# Fitting a nanobody to a HEAT repeat protein

A tryptophan stands out at this site on a bacterial HEAT repeat-containing protein, sitting beside a phenylalanine in a loop next to a helical surface. Every structure and binding effect described here is computed, not measured.

Target: METAAIHEHVLRFQSPSSLEHEDVWQKLKPLGALVVPHFLEAYPKFRQARARVSLLFYATGFARISEEAFQLGVLGCKDRASLVRYRACGLLAYSLRPDALPTLHDLLTHTDKKTVEDAVAAMDAIRSGNYHYFIDRSHSGKTFWEVNRGDIPR

Starting nanobody: EVQLVESGGGLVKPGGSLRLSCAASGFALSMYNMAWFRQAPGKEREFVSAIPGPFHTSYVDSVKGRFTISRDNAKNSLYLQMNSLRAEDTAVYYCAAAEPRGRRPSDFAYWGQGTLVTVSS

Folding the sequences together gives this model.
């Protein structure tokens, strides 16, 4: 798929339809991490939070192998929308990278209590080396739950 | 416009298997915290299993190792494979969706109609 075609598909994340976003992802998914530089380029151009949410959501699986995906997570933590910050915290948590900790620490003084909770959970996941703690924030012992094979990031 | 439709319930003997399906329309289920709940006669609705993101699943302890949640994003469908069924698994099973941060039953805003599973000799 040529660069211009990738760009045209990425612009479709601006649709109000999340089914359209999934259709876009099904077309881009075969490119793997090559899609992420295009997401990073698009991020500052997308006015709607739902569009930026999709960029972070679909980039999360690449956070361990793509520096651009990690950079997108850092940008998303500074976003004006609470849900974008949530997805960004999840992306950084999945990366398990200690160099995300300063960005997450800056969120601890955020006025949105949900953003503070998300940042605390992401920092805990990174410090523990276990992404599951972003979800199971109480460490309830449910980290032994099965992970569906088709949902494991590549 | 947002709809969740369960199917696959039925009568099965103890030790048997069933596969429940949930077809979603009006939204992409891959981006939501999707879950199965169940309600036995005379009991409160209880959590069974969830798949909140691209690679995390969770189960109530009583079904671990017997039930498997999965999804097919291309078909916009959620599944629950139920093996080694017991009489205590008899319930109406519900497919549900919550906003991305949703982790509690009260966070689930969208529900299907339910499908009855009866485990009986």
């Amino acid at each position: 798929m040529e660069t211009a075609a990738i760009h045209e598909h990425v612009l479709r994340f601006q649709s109000p339809s999340s089914l359209e976003h999934e259709d876009v992802w099904q077309k881009l998914k075969p490119l793997g991490a090559l899609v992420v530089p295009h997401f990073l380029e698009a991020y500052p151009k997308f006015r709607q939070a739902r569009a930026r949410v999709s960029l972070l959501f679909y980039a999360t699986g690449f956070a361990r192998i793509s520096e651009e995906a990690f950079q997108l997570g850092v940008l998303g933590c500074k976003d004006r929308a609470s849900l974008v910050r949530y997805r960004a915290c999840g992306l950084l948590a999945y990366s398990l990278r200690p160099d995300a900790l300063p960005t997450l620490h800056d969120l601890l003084t955020h006025t949105d209590k949900k953003t503070v909770e998300d940042a605390v959970a992401a920092m805990d996941a990174i410090r523990s080396g276990n992404y599951h703690y972003f979800i199971d924030r109480s460490h309830s012992g449910k980290t032994f739950w099965e992970v569906n094979r088709g949902d494991i990031p590549r | 416009e947002v709809q969740l439709v369960e199917s696959g319930g039925g009568l099965v003997k103890p030790g048997g298997s069933l596969r429940l399906s949930c077809a979603a329309s009006g939204f992409a289920l891959s981006m939501y915290n999707m879950a199965w709940f169940r309600q036995a006669p005379g009991k409160e609705r209880e959590f069974v299993s969830a798949i909140p993101g691209p690679f995390h699943t969770s189960y109530v302890d009583s079904v671990k190792g017997r039930f498997t949640i999965s999804r097919d994003n291309a078909k916009n469908s959620l599944y629950l494979q139920m093996n080694s069924l017991r009489a205590e698994d008899t319930a109406v099973y519900y497919c549900a969706a919550a906003e991305p941060r949703g982790r509690r039953p009260s966070d689930f805003a969208y529900w299907g109609q339910g499908t009855l599973v009866t485990v009986s000799s």

Numbering is sequential along each chain, not by an antibody scheme, and residues belong to the nanobody unless marked as the target's. Initially, all three binding loops engage: Met31 in CDR1 meets target Phe57, Phe55 in CDR2 lies against target Tyr94, and Arg101 in CDR3 pairs with target Asp118. Each variant is compared with the parent sequence, the best design up to that point.

## 1. What does Asp107 to Glu do?

Prediction: The modelled interface improves, and Glu107 is kept.

Neither side chain at this CDR3 position steadily touches the target. Elsewhere, His56 meets target Tyr131 and Phe55 leaves target Pro153, which does not clearly explain the gain.

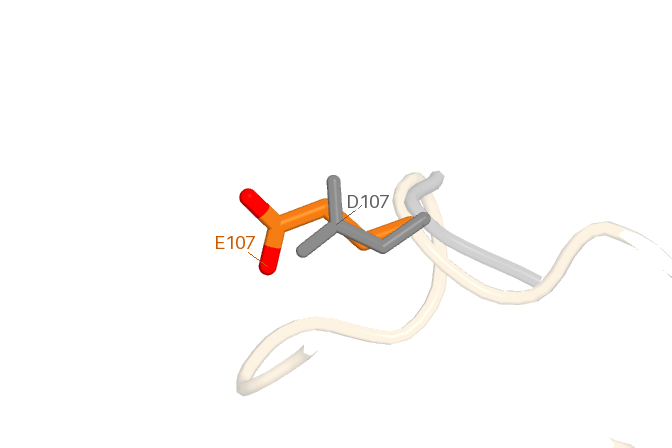
Asp107 to Glu, with the old side chain gray and the new orange; target residues, blue in close-ups, are too distant to appear here. These views use one predicted model apiece and draw its polar contacts as dashes; some don't hold up in repeat predictions, and the text doesn't count them.

## 2. What about Ala50 to Arg with Ser58 to Lys?

Prediction: Binding is expected to be far weaker.

In the parent's CDR2, Ala50 rests against target Trp145 and Ser58 against target Thr143. The variant cannot be placed reliably, perhaps because long, charged side chains do not fit here.

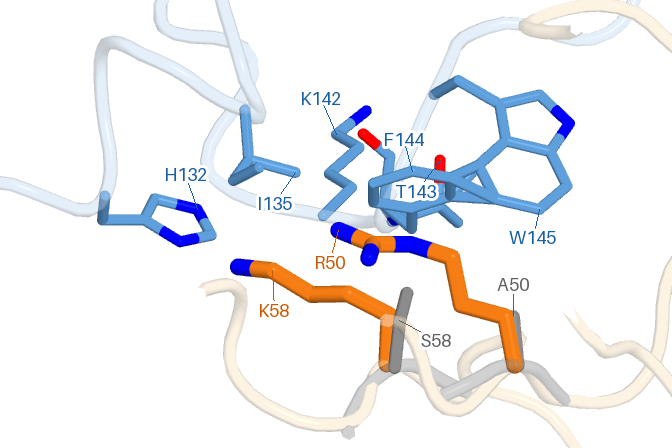
Ala50 to Arg and Ser58 to Lys, laid onto the earlier pose near target Thr143, Phe144 and Trp145.

## 3. How do Tyr32 to Asn and Gly102 to Ala fare?

Prediction: Predicted binding is stronger, and both mutations carry forward.

Position 32 in CDR1 has no lasting contact either way. In CDR3, Gly102 grazes target Trp145, while Ala102 also brushes target Phe144. Such light contacts explain little.

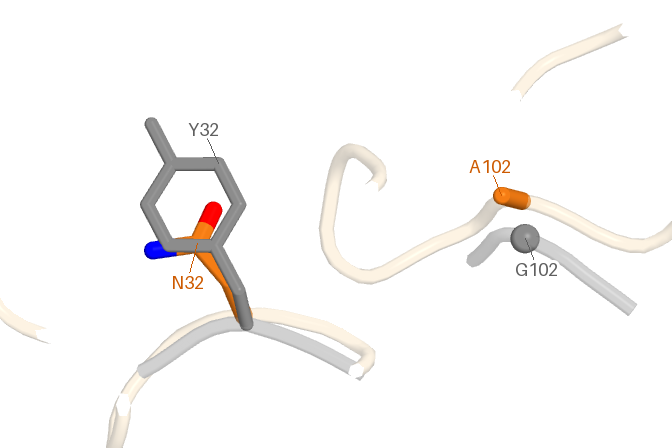
Tyr32 to Asn and Gly102 to Ala, with no target residue close enough to draw.

## 4. What follows from Arg103 to Leu and Arg104 to Thr?

Prediction: The modelled interface deteriorates.

Both CDR3 arginines skim target Phe144 and Trp145, whereas their replacements hold no stable contact. The nanobody shifts, and Phe47 and Phe108 leave target Trp145. That lost aromatic packing may outweigh a new backbone hydrogen bond between Thr57 and target Phe144.

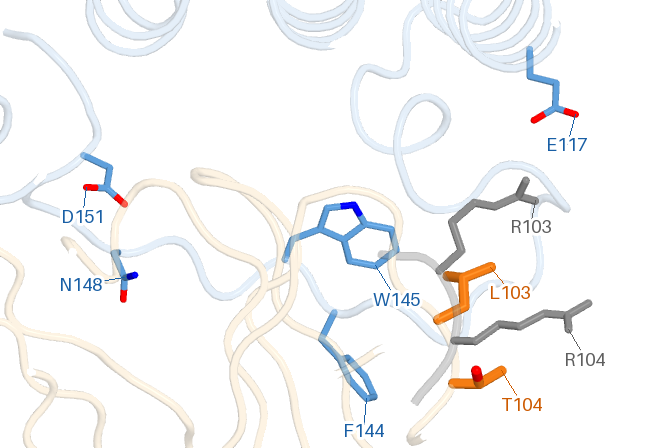
Arg103 to Leu and Arg104 to Thr, with target Phe144, Trp145 and Asn148.

## 5. What happens with His56 to Pro and Arg104 to Lys?

Prediction: Computed binding strengthens, and both join the parent sequence.

In CDR2, His56 hydrogen-bonds to target His132; Pro56 instead sits against target Tyr94 and Tyr131, whose aromatic rings suit proline. Lys104 only grazes target Phe144. The pose moves, bringing framework Phe37 onto target Phe144 and loosening Ala28 from target Ser18. Neither mutation can be credited alone.

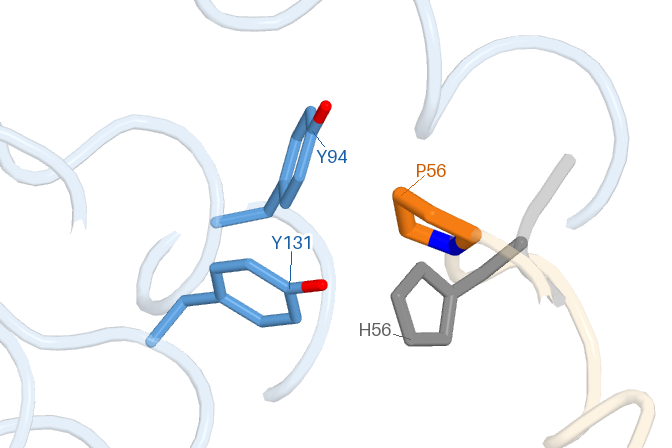
His56 to Pro beside target Tyr94 and Tyr131, with the old binder laid onto the new pose.

## 6. What do Pro54 to Gln and Arg103 to Tyr change?

Prediction: Predicted binding is weaker.

Gln54 keeps proline's CDR2 contacts with target Phe57 and Thr60 and adds hydrogen bonds to target Thr60 and Arg87. Position 103 trades target Ile135 and Arg137 for target Trp145. However, the nanobody shifts and Pro100 loses its backbone hydrogen bond to target Tyr86, possibly offsetting those gains.

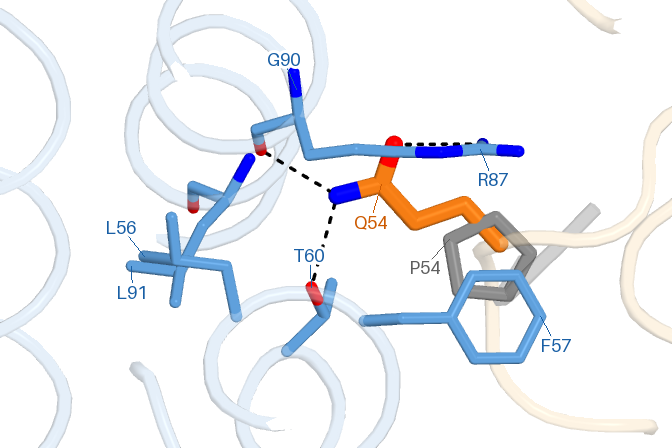
Pro54 to Gln among target Phe57, Thr60 and Arg87.

## 7. How about Pro54 to Leu with Pro105 to Phe?

Prediction: The interface deteriorates in the model.

Leu54 retains proline's partners. In CDR3, Pro105 lies against target Phe144, but Phe105 merely brushes target Trp145 and Asn148. Asn33 and Phe37 also leave target Phe144 as the pose changes, a plausible cause.

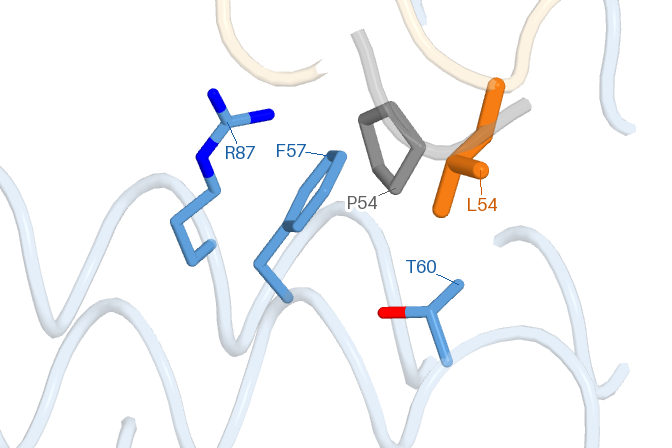
Pro54 to Leu near target Phe57, Thr60 and Arg87.

## 8. What comes of Phe55 to Leu and Arg103 to Leu?

Prediction: Modelled binding is much weaker.

Phe55 spans target Thr60, Gly90, Tyr94, Tyr131 and Phe134; leucine reaches only the tyrosines. Leu103 scarcely meets target Ile135, where arginine packs, and the pose shifts. The broad pocket probably prefers an aromatic ring, though either mutation could contribute.

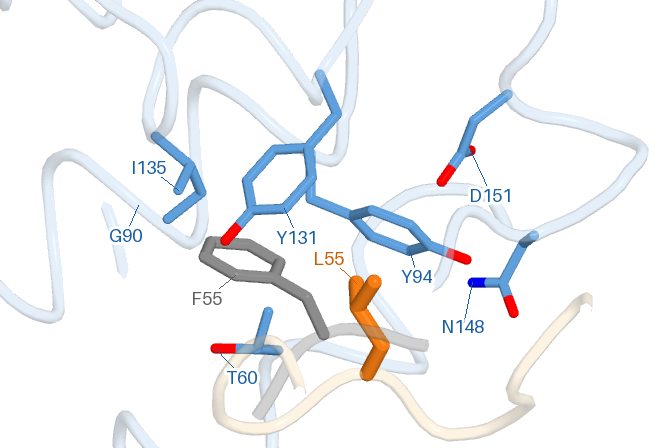
Phe55 to Leu with target Thr60, Gly90, Tyr94 and Tyr131.

## 9. Where do Pro56 to Ala and Arg101 to Ile lead?

Prediction: The modelled interface deteriorates sharply.

Arg101 hydrogen-bonds to target Ser82, lies along target Tyr86 and Lys114, and forms a salt bridge with target Asp118. Nonpolar isoleucine keeps only a faint touch on target Tyr86. Meanwhile, Ala56 loses proline's snug contact with the target tyrosines.

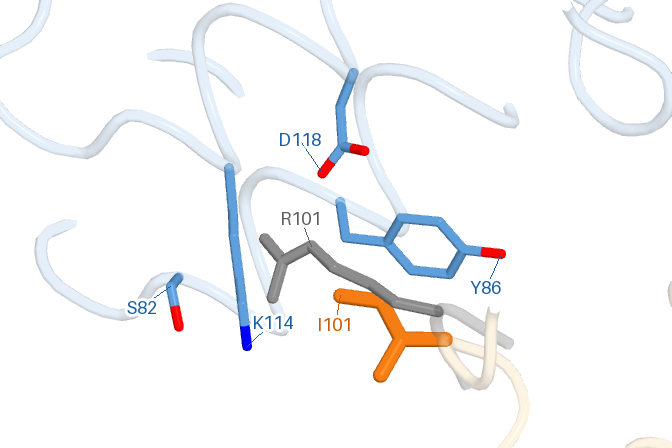
Arg101 to Ile beside target Ser82, Tyr86, Lys114 and Asp118.

## 10. What does reverting Ala102 to Gly do?

Prediction: Predicted binding is far weaker.

Both residues hardly reach the target, yet Asn33 leaves target Phe144 and Tyr59 loses its backbone hydrogen bond to target Asn148. This lone mutation isolates alanine's contribution in the current parent. Its methyl group may restrain CDR3, which glycine would leave more flexible.

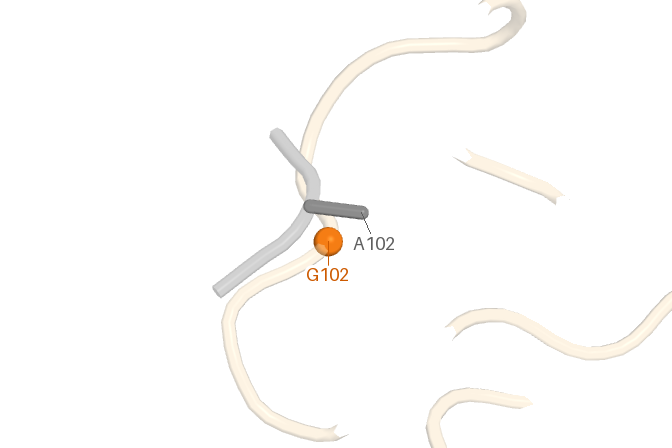
Ala102 to Gly, with no target residue within drawing distance.

## 11. How do Ala50 to Leu and Lys104 to Trp compare with the parent?

Prediction: The computed interface deteriorates greatly.

Like alanine, Leu50 contacts target Phe144 and Trp145, while Trp104 finds target Thr143. But Asn33, Phe37 and Phe47 lose packing against that aromatic pair, suggesting that extra bulk displaces neighbouring contacts.

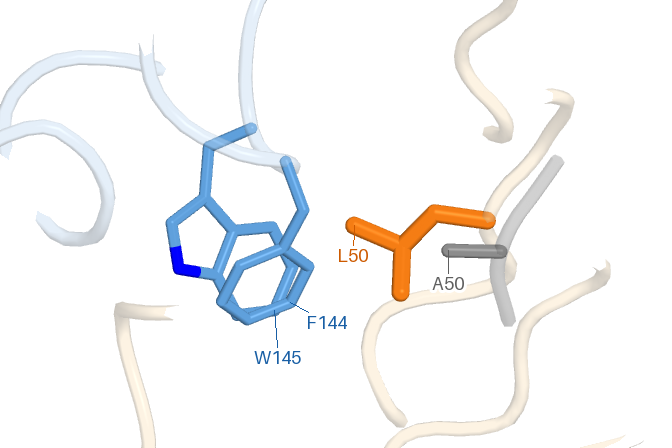
Ala50 to Leu against target Phe144 and Trp145.

## 12. What is the effect of Pro52 to Leu?

Prediction: Much weaker binding is expected.

Leucine keeps this CDR2 position's contact with target Trp145 and adds target Ile135. The nanobody moves, though, taking Asn33 and Phe37 off target Phe144. Proline's compact, rigid ring may maintain the loop's shape.

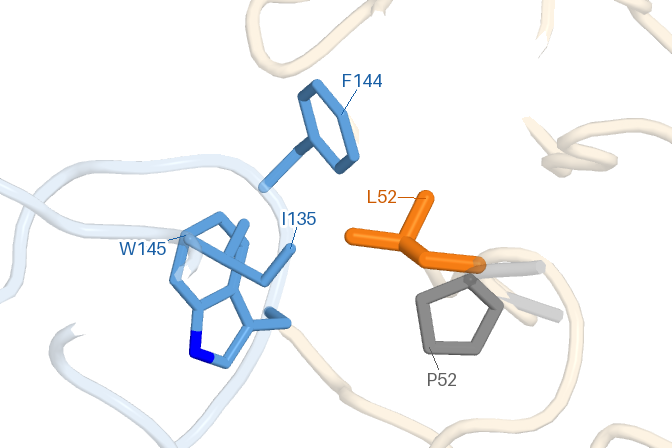
Pro52 to Leu near target Ile135, Phe144 and Trp145.

## 13. And Pro100 to Leu?

Prediction: Computed binding is far weaker.

Pro100 in CDR3 nestles among target Leu83, Tyr86 and Arg87, with a backbone hydrogen bond to the tyrosine. The variant yields no trustworthy pose, so a need for proline's shape remains an inference.

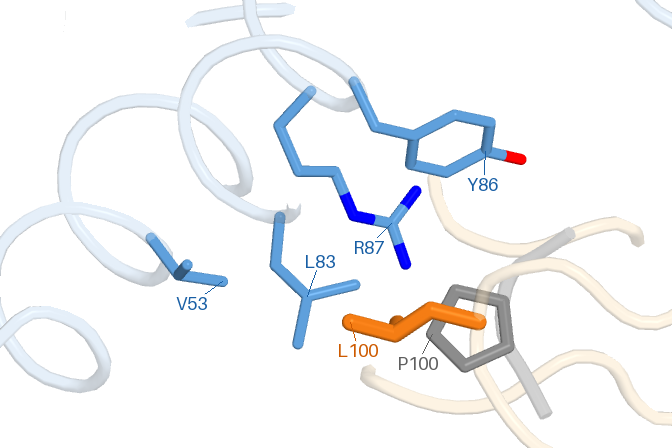
Pro100 to Leu with target Leu83, Tyr86 and Arg87.

## 14. What do Arg101 to Lys and Arg103 to Glu bring?

Prediction: The modelled interface deteriorates severely.

Lys101 preserves the salt bridge to target Asp118 but loses the hydrogen bonds to target Ser82. Glu103 removes a like-charge pairing with target Arg137, yet hardly reaches it and gives up packing on target Ile135. Matching charges alone appears insufficient.

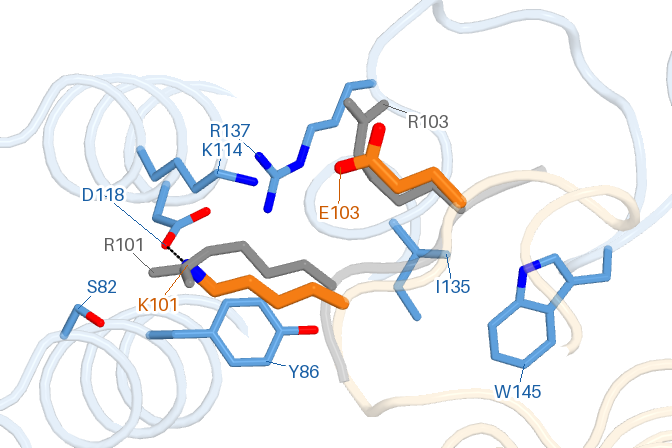
Arg101 to Lys and Arg103 to Glu, with target Ser82, Asp118 and Arg137.

## 15. What results from Ala28 to Gly and Asn33 to Asp?

Prediction: Predicted binding is weaker.

These CDR1 contacts persist: position 28 skims target Ser18 and position 33 rests on target Phe144. Elsewhere, Phe37 leaves that ring and Lys64 loses its salt bridge to target Asp151. A charge beside the nonpolar ring may be costly, as may glycine's flexibility.

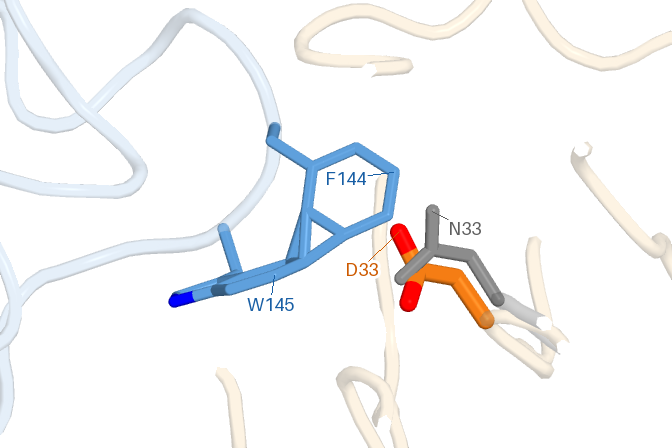
Asn33 to Asp beside target Phe144 and Trp145.

## What this target wants

The best design is variant 5, with far stronger predicted binding than the start. It carries Tyr32 to Asn, His56 to Pro, Gly102 to Ala, Arg104 to Lys and Asp107 to Glu.

Final nanobody: EVQLVESGGGLVKPGGSLRLSCAASGFALSMNNMAWFRQAPGKEREFVSAIPGPFPTSYVDSVKGRFTISRDNAKNSLYLQMNSLRAEDTAVYYCAAAEPRARKPSEFAYWGQGTLVTVSS

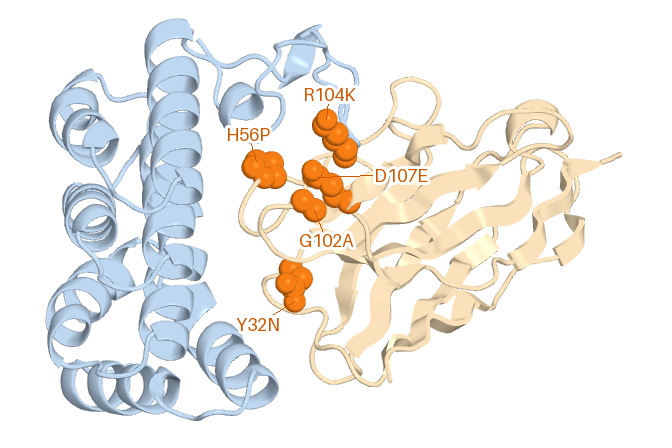
The final complex, with the target pale blue, the binder pale orange and the mutated side chains as orange spheres.

The predictions favor enclosing target Phe144 and Trp145 with aromatic Phe37, Phe47 and Phe108, small Ala50, and compact Pro52 and Pro105. On the helices, they favor Pro54, aromatic Phe55 and Pro56 across target Phe57, Tyr94 and Tyr131, with Pro100 against target Tyr86. Position 101 appears to need arginine, which reaches both target Ser82 and Asp118, and alanine beats glycine at 102 despite minimal contact.

They disfavor bulk at 50, replacing the interface prolines or Arg103, and gaining local contacts at the expense of packing around target Phe144. The evidence is cleanest for Pro52, Pro100 and Ala102, each mutated alone; the other preferences are inferred from paired mutations and modelled contacts.